Shaping a two-helix minibinder against a bacterial DNA methyltransferase

The surface this binder covers runs from a proline-containing loop near the start of the target's chain across to neighboring helices, with exposed tryptophans on one side and arginines scattered around the rim. It belongs to a bacterial methylated-DNA--protein-cysteine methyltransferase, a type of DNA repair protein. The binder is a 64-residue miniprotein that lays two helices over the patch. All the structures here are computed models, so every effect on binding is a prediction rather than a measurement.

The target sequence: MKTLTAWCRSPIGRLKISGTAEGITEISFDRHDSPEAAGPPDELIPAVRQLEEYFRGERREFTIKLAPAGTGFQRRVWAELEKIPFGGTVTYGGIAADLNTPGAARAVGRANHLNPISIVVPCHRVIGAGSDLRGYGGGLWRKRWLLEHEQSVAQTGAPAAGPSRPRKEEGSNTR

The starting binder: EEEEEEEEEEEEDKVEEMQRKYWRIYLNSLRERGQGTFSPKTKKQYEEAFEKFYKLIEKVEKQQ

The predicted pose of the binder on its target:
């Protein structure tokens, strides 16, 4: 068994990518505990390339094979996250309803927080009622960036041209 | 605990400010690498900008 690691620098810091030939098991924000290797192993090149395309605004969906470890409930939550369209958001309660577990929004939130594969499994697209971002494992500044990036690409076809973030209005198309 | 939440917000604002400076350089580096034209000047600018950004993130995240 061979676990492989790669790093991908991004506008929201350095990403650590882990996986095997069978699939990606983790994409997380770097914990600042390892030097960056010279280049990704061949098996992880597609993941690095697709993330770079995402950050350039050239990719909205990923085709990377995923193998996240988790409970049955966690994996069901993460599978529902993958259905959230690029540039869109849903609420924690909406995910719970889609799983036929209405009233389980808090448990959905915990599973969302434990998502091992950031960005590709889009936990950043899940928000609270009233467009409250609630939390994010990599910090709210990363969540805000990801949402604004996706909205800009969805609206204009390109990443935002400059650092502009309206503070008065948070997310708008909540289902 | 309340004081820690206020400091976290201020540090995240500093990270976002540095991020704005860095990400334009980051995008240019990706464009040049994709075109096969990654110049020594752009590489130096990119490495310096990333190092500053990375160290700020490291500082903020180690305080948490």
């Amino acid at each position: 068994m061979k676990t492989l690691t790669a790093w991908c620098r991004s506008p929201i810091g350095r990403l650590k990518i882990s996986g095997t030939a069978e699939g990606i098991t983790e994409i997380s924000f770097d914990r600042h505990d390892s030097p960056e290797a010279a280049g990704p192993p061949d098996e992880l090149i597609p993941a690095v390339r697709q993330l770079e395309e995402y950050f350039r605004g050239e990719r909205r969906e990923f085709t990377i094979k995923l193998a996240p470890a988790g409970t049955g409930f966690q994996r069901r939550v993460w599978a529902e996250l993958e259905k959230i369209p690029f540039g869109g958001t849903v609420t924690y309660g909406g995910i719970a309803a889609d799983l036929n577990t209405p009233g389980a929004a808090r448990a959905v939130g915990r599973a969302n927080h434990l998502n091992p594969i950031s960005i590709v499994v889009p936990c950043h697209r899940v928000i609270g009622a009233g467009s409250d971002l609630r939390g994010y494992g990599g910090g709210l500044w990363r969540k805000r960036w990801l949402l604004e990036h996706e909205q800009s690409v969805a609206q204009t076809g390109a990443p935002a041209a400059g650092p502009s973030r309206p503070r008065k209005e948070e997310g708008s198309n909540t289902r | 605990e309340e004081e820690e939440e206020e400091e976290e917000e201020e540090e995240e604002d500093k990270v976002e400010e540095m991020q704005r400076k860095y990400w334009r350089i980051y995008l240019n580096s990706l464009r040049e690498r994709g075109q096969g034209t990654f110049s020594p000047k752009t590489k130096k600018q990119y490495e310096e900008a990333f190092e500053k950004f990375y160290k700020l993130i490291e500082k903020v995240e180690k305080q948490q």

Each mutant carries a single mutation and is compared with the parent sequence, meaning the best design up to that point.

What happens when binder phenylalanine 50, in the second helix, changes to arginine? The result is a predicted loss in binding. Phe50 lies against the target's Arg9 and Arg14, whereas the mutant cannot be placed reliably on the target. An aromatic ring is a good neighbor for arginine side chains, and swapping it for another positive charge probably brings repulsion.

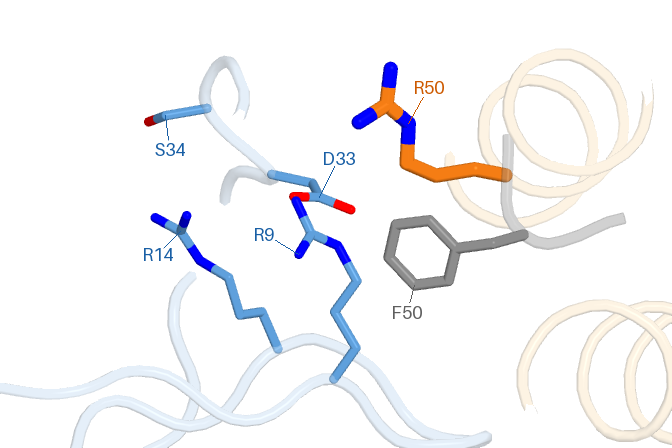
Phenylalanine 50 to arginine near target Arg9 and Arg14, with the old side chain in gray, the new one in orange and target residues in blue. These views use one predicted model apiece and draw its polar contacts as dashes; a bond that most other predictions lack is treated as absent in the text.

How does the binder respond to tyrosine 54 to glutamate, one turn along? Predicted binding is essentially unchanged. Tyr54 hydrogen bonds to the target's Arg14, Asp30 and His32, while Glu54 makes no lasting contact and the binder adopts a different pose. That rearrangement makes the tie hard to interpret, but the tyrosine seems less necessary than its contacts suggest.

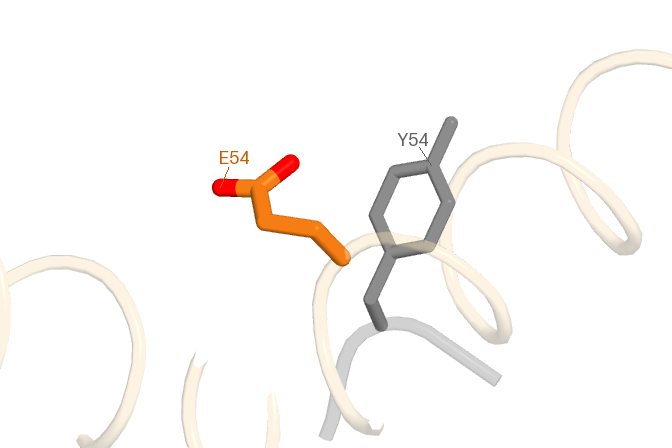
Tyrosine 54 to glutamate, with the old binder laid onto the new pose and no target residue close enough to draw.

What about reversing a charge on the same helix, with glutamate 58 to arginine? This gives a predicted gain, and the mutant becomes the parent sequence. Glu58 simply rests against the target's His32. Arg58 lies along target Arg31, hydrogen bonds to its backbone and forms a salt bridge with target Asp33. Its length and hydrogen bond donors appear to suit this loop, enough to outweigh losing the salt bridge between binder Glu47 and target Arg9.

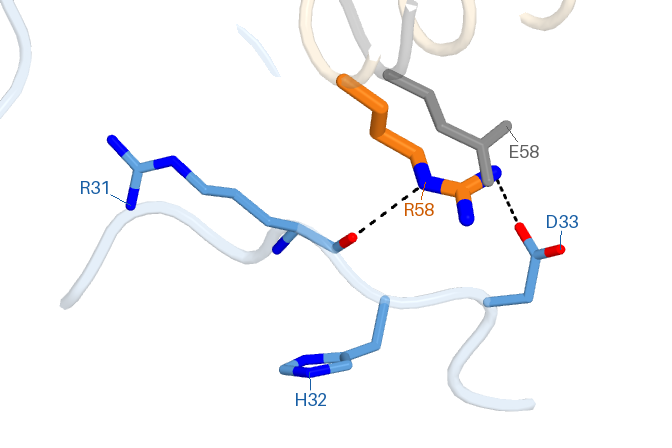
Glutamate 58 to arginine, shown with target Arg31, His32 and Asp33.

What does tyrosine 46 to glutamate do, earlier in the second helix? It brings a large predicted loss. Tyr46 leans on the target's Arg9, and with glutamate there the model finds no convincing arrangement for the complex. The ring's packing may matter in this parent, although the contacts do not explain why an acid fares so poorly near an arginine.

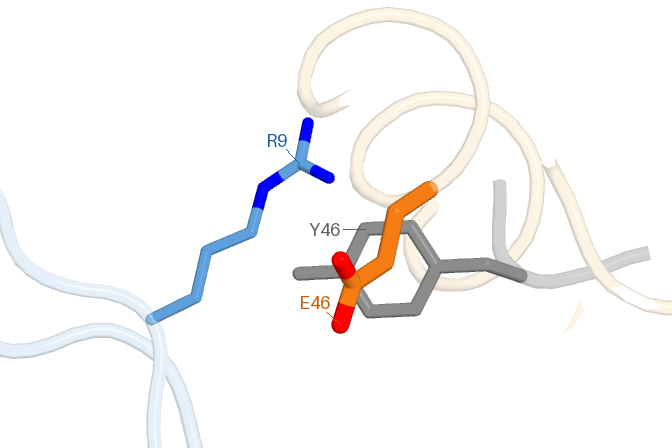
Tyrosine 46 to glutamate beside target Arg9, with the mutant laid onto the parent's pose.

Over on the first helix, what is the effect of tryptophan 23 to methionine? A loss is predicted. In this parent Trp23 sits against the target's Pro11, and the methionine mutant's position on the target is uncertain. Proline stacks well on aromatic rings, so a flexible chain may be a poor substitute even though it is hydrophobic.

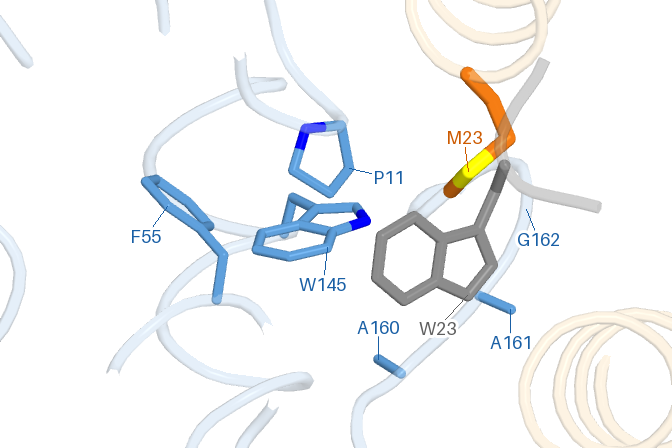
Tryptophan 23 to methionine, with target Pro11, Phe55, Trp145 and Ala161 among the residues shown.

And glutamine 19 to tryptophan, a turn earlier? The predicted loss is large. Gln19 hydrogen bonds to the backbone of target Pro11 while nestling against target Trp141 and Trp145, and the mutant has no dependable binding mode. The bulky indole probably cannot reproduce that bond in the space available.

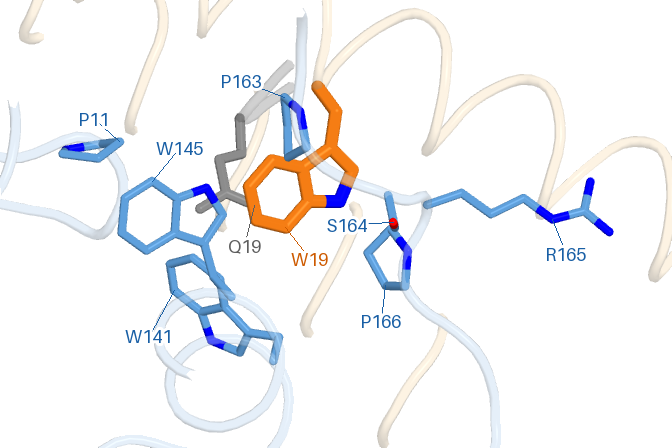
Glutamine 19 to tryptophan, shown with target Pro11, Trp141 and Trp145.

How does glutamate 61 to leucine fare, near the binder's C-terminus? It produces a large predicted loss. In this parent Glu61 forms salt bridges with the target's Arg31 and Arg142, and with leucine the complex can no longer be modeled with confidence. Leucine cannot pair with either charge, which suggests that the acid fastens this end of the helix.

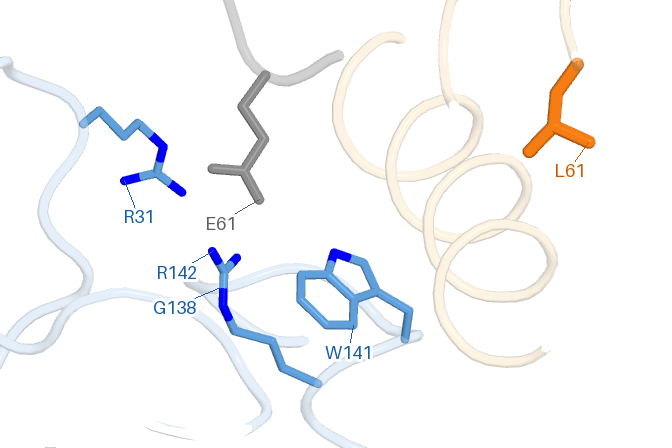
Glutamate 61 to leucine near target Arg31 and Arg142, with the mutant laid onto the parent's pose.

Back on the first helix, what comes of tryptophan 23 to tyrosine? The answer is a large predicted gain, and this mutant takes over as the parent sequence. Where Trp23 touches only Pro11 on the target, Tyr23 also meets Trp145, Pro159 and Ala161 and hydrogen bonds to the backbone of Phe55. Binder Gln19 adds a hydrogen bond to target Trp145, and Glu47 regains its salt bridge, though Phe50 and Tyr54 give up some contact. Tyrosine seems to keep the aromatic face that methionine lacks while offering a hydroxyl in just the right place.

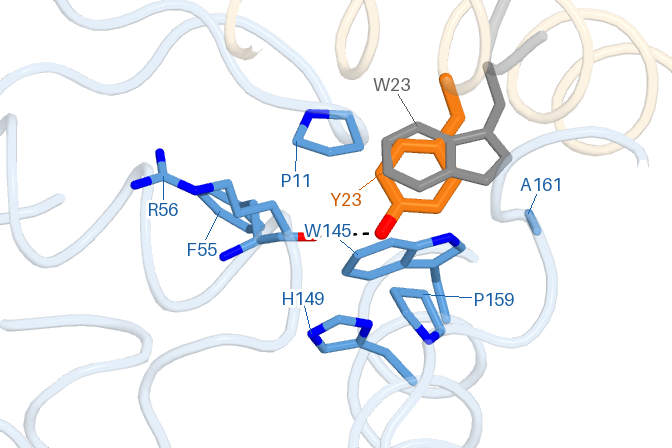
Tryptophan 23 to tyrosine, shown with target Pro11, Phe55, Trp145, Pro159 and Ala161.

With Tyr23 in place, what does glutamine 19 to aspartate do? It leads to a large predicted loss. Gln19 now hydrogen bonds to both the Pro11 backbone and Trp145 of the target, while the aspartate mutant has no clear docking position. Aspartate is shorter, charged and unable to donate to a backbone carbonyl. Together with the tryptophan result, this points to a need for glutamine's particular reach and neutral amide.

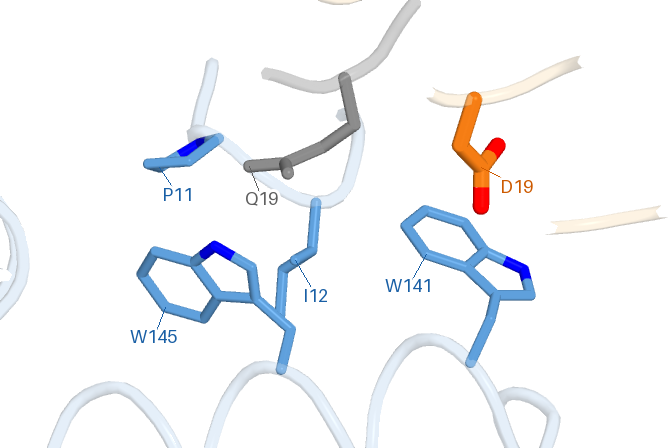
Glutamine 19 to aspartate near target Pro11, Trp141 and Trp145, with the mutant laid onto the parent's pose.

What follows from glycine 34 to aspartate, at the far end of the first helix? A gain is predicted, making this the new parent sequence. Gly34 has no consistent partner, but Asp34 forms a salt bridge with the target's Arg56. Binder Arg33 also ends up close to target Arg49 and Arg56, an unfavorable meeting of like charges that the new acid may help offset.

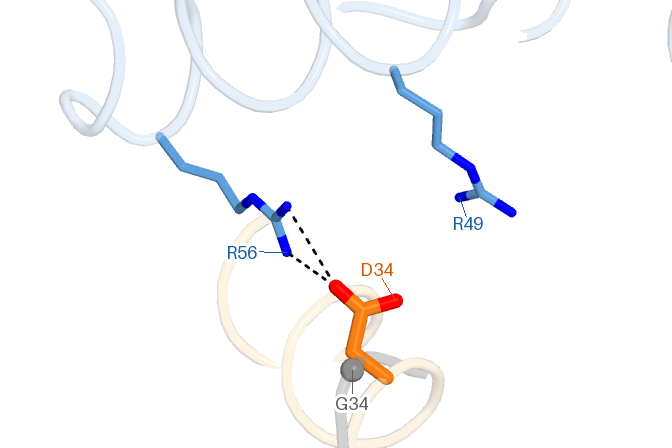
Glycine 34 to aspartate, shown with target Arg49 and Arg56.

What does tyrosine 46 to glutamate do in this newer parent? This time there is no appreciable predicted change, and the mutation is not kept. Tyr46 now only grazes the target's Arg9, while Glu46 forms a salt bridge with it. Binder Glu51 also pairs with target Arg14, but Gln19 loses its packing against Pro11. The same mutation was very costly before Tyr23 and Asp34 arrived, so perhaps the binder now depends less on this ring.

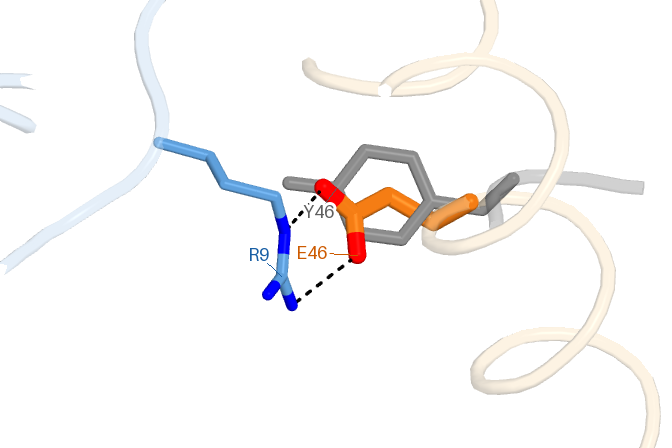
Tyrosine 46 to glutamate in the newer parent, beside target Arg9.

How about phenylalanine 53 to serine, in the middle of the second helix? The model returns a large predicted loss. Phe53 fits against the target's Pro11, Ile12 and Trp141. Ser53 manages a hydrogen bond to the Pro11 backbone but leaves that hydrophobic surface uncovered, and binder Gln19 loses its packing on Pro11 and Trp145. The new bond apparently cannot make up for the missing ring.

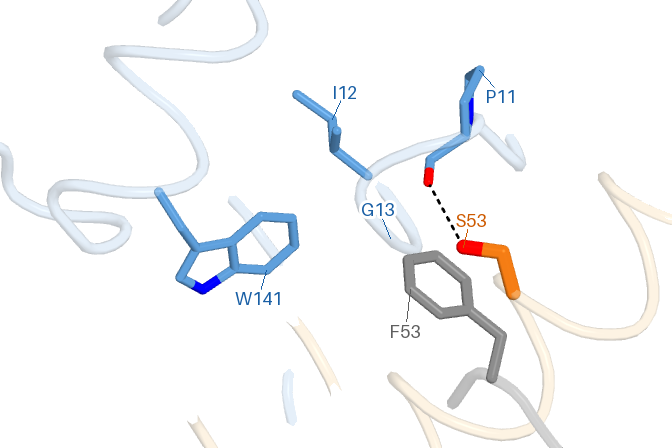
Phenylalanine 53 to serine, shown with target Pro11, Ile12, Gly13 and Trp141.

Next door, what is the result of tyrosine 54 to aspartate? Predicted binding stays about level, so the parent is retained. Tyr54 lies against target Arg14 and hydrogen bonds to it and to the Asp30 backbone, while Asp54 holds on to nothing. The contacts do not explain the tie, but both acids tried here indicate a forgiving position.

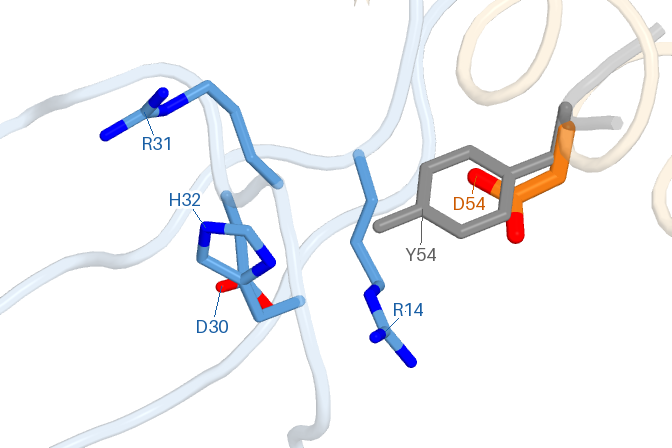
Tyrosine 54 to aspartate, shown with target Arg14, Asp30, Arg31 and His32.

What happens with glutamate 16 to alanine, early in the first helix? Neither a gain nor a loss is predicted, and Glu16 stays. The glutamate touches target Trp141 and forms a salt bridge with Arg144. Alanine does neither, and binder Val15 and Gln19 shed some contacts too. Binder Glu12 can also pair with Arg144, which may make this bridge redundant.

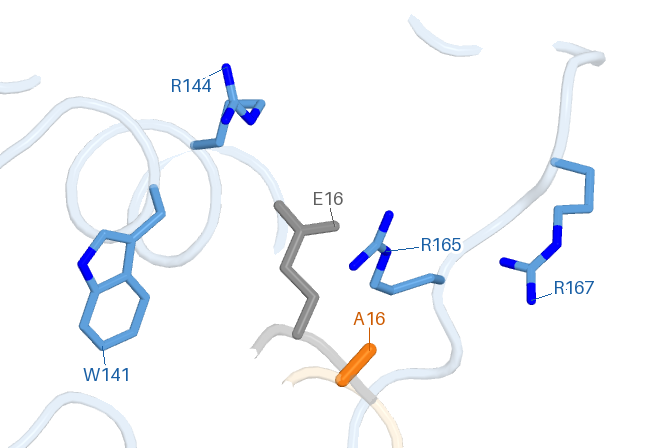
Glutamate 16 to alanine, shown with target Trp141 and Arg144.

And shortening an acid on the second helix, glutamate 47 to aspartate? The prediction is a draw, leaving the parent in place. Both side chains form a salt bridge with the target's Arg9, so either length appears to serve.

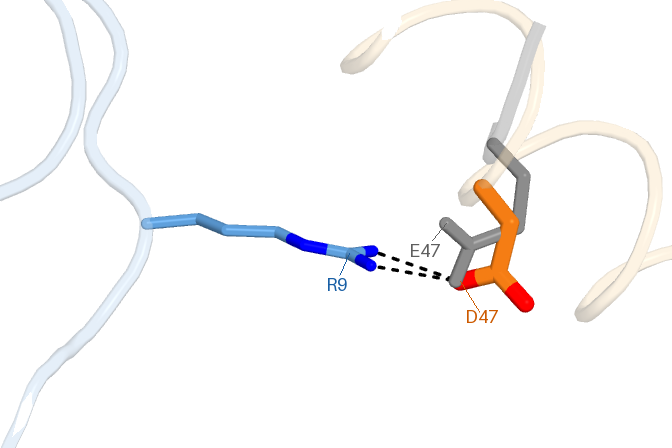
Glutamate 47 to aspartate, beside target Arg9.

What if position 58 reverts, arginine 58 to glutamate? That comes out as a predicted loss. Arg58 lies along target Arg31 and hydrogen bonds to its backbone. Glu58 forms a salt bridge with Arg31 instead, but the binder shifts, and Val15, Glu16 and Gln19 on its other helix lose contacts. Arginine is thus preferred in two different parents, possibly because its backbone bond holds the binder in a better position.

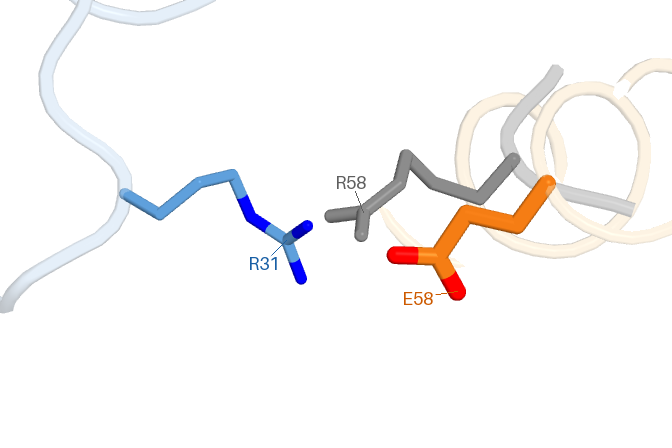
Arginine 58 to glutamate beside target Arg31, with the old binder laid onto the new pose.

The best design combines glutamate 58 to arginine, tryptophan 23 to tyrosine and glycine 34 to aspartate. It shows a large predicted gain over the starting binder, and its interface is modeled with confidence.

Its sequence: EEEEEEEEEEEEDKVEEMQRKYYRIYLNSLRERDQGTFSPKTKKQYEEAFEKFYKLIRKVEKQQ

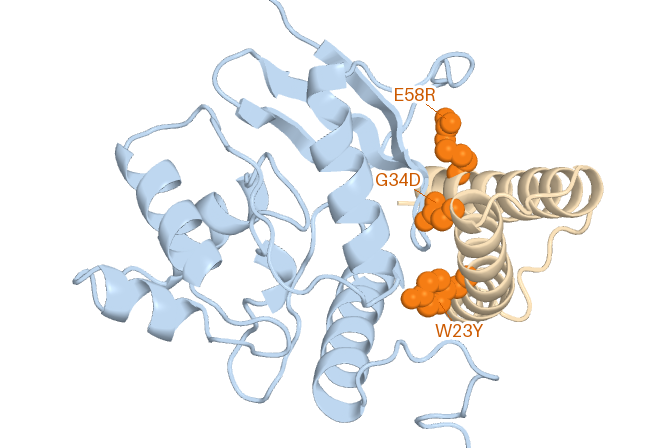
The whole final complex, with the target in pale blue, the binder in pale orange and the side chains that differ from the start as orange spheres.

So what does this target want? The predictions favor a snug center around its Pro11, Ile12, Trp141 and Trp145. On the binder, that means a large hydrophobic ring at position 53, glutamine at 19, and tyrosine at 23 to reach the target's Phe55 backbone. Phe50 is best kept against target Arg9 and Arg14. Around the rim, the models favor binder acids at 34, facing Arg56, and at 61, facing Arg31 and Arg142, along with arginine at 58 for the Arg31 backbone.

Binder positions 16, 47 and 54 tolerate the replacements tried, while 46 depends on the parent. The predictions argue against a positive charge at 50, a small polar residue at 53, tryptophan or aspartate at 19, methionine at 23 and leucine at 61. They also caution against matching every target arginine with an acid, since a salt bridge at 58 fares worse than the arginine that holds the backbone.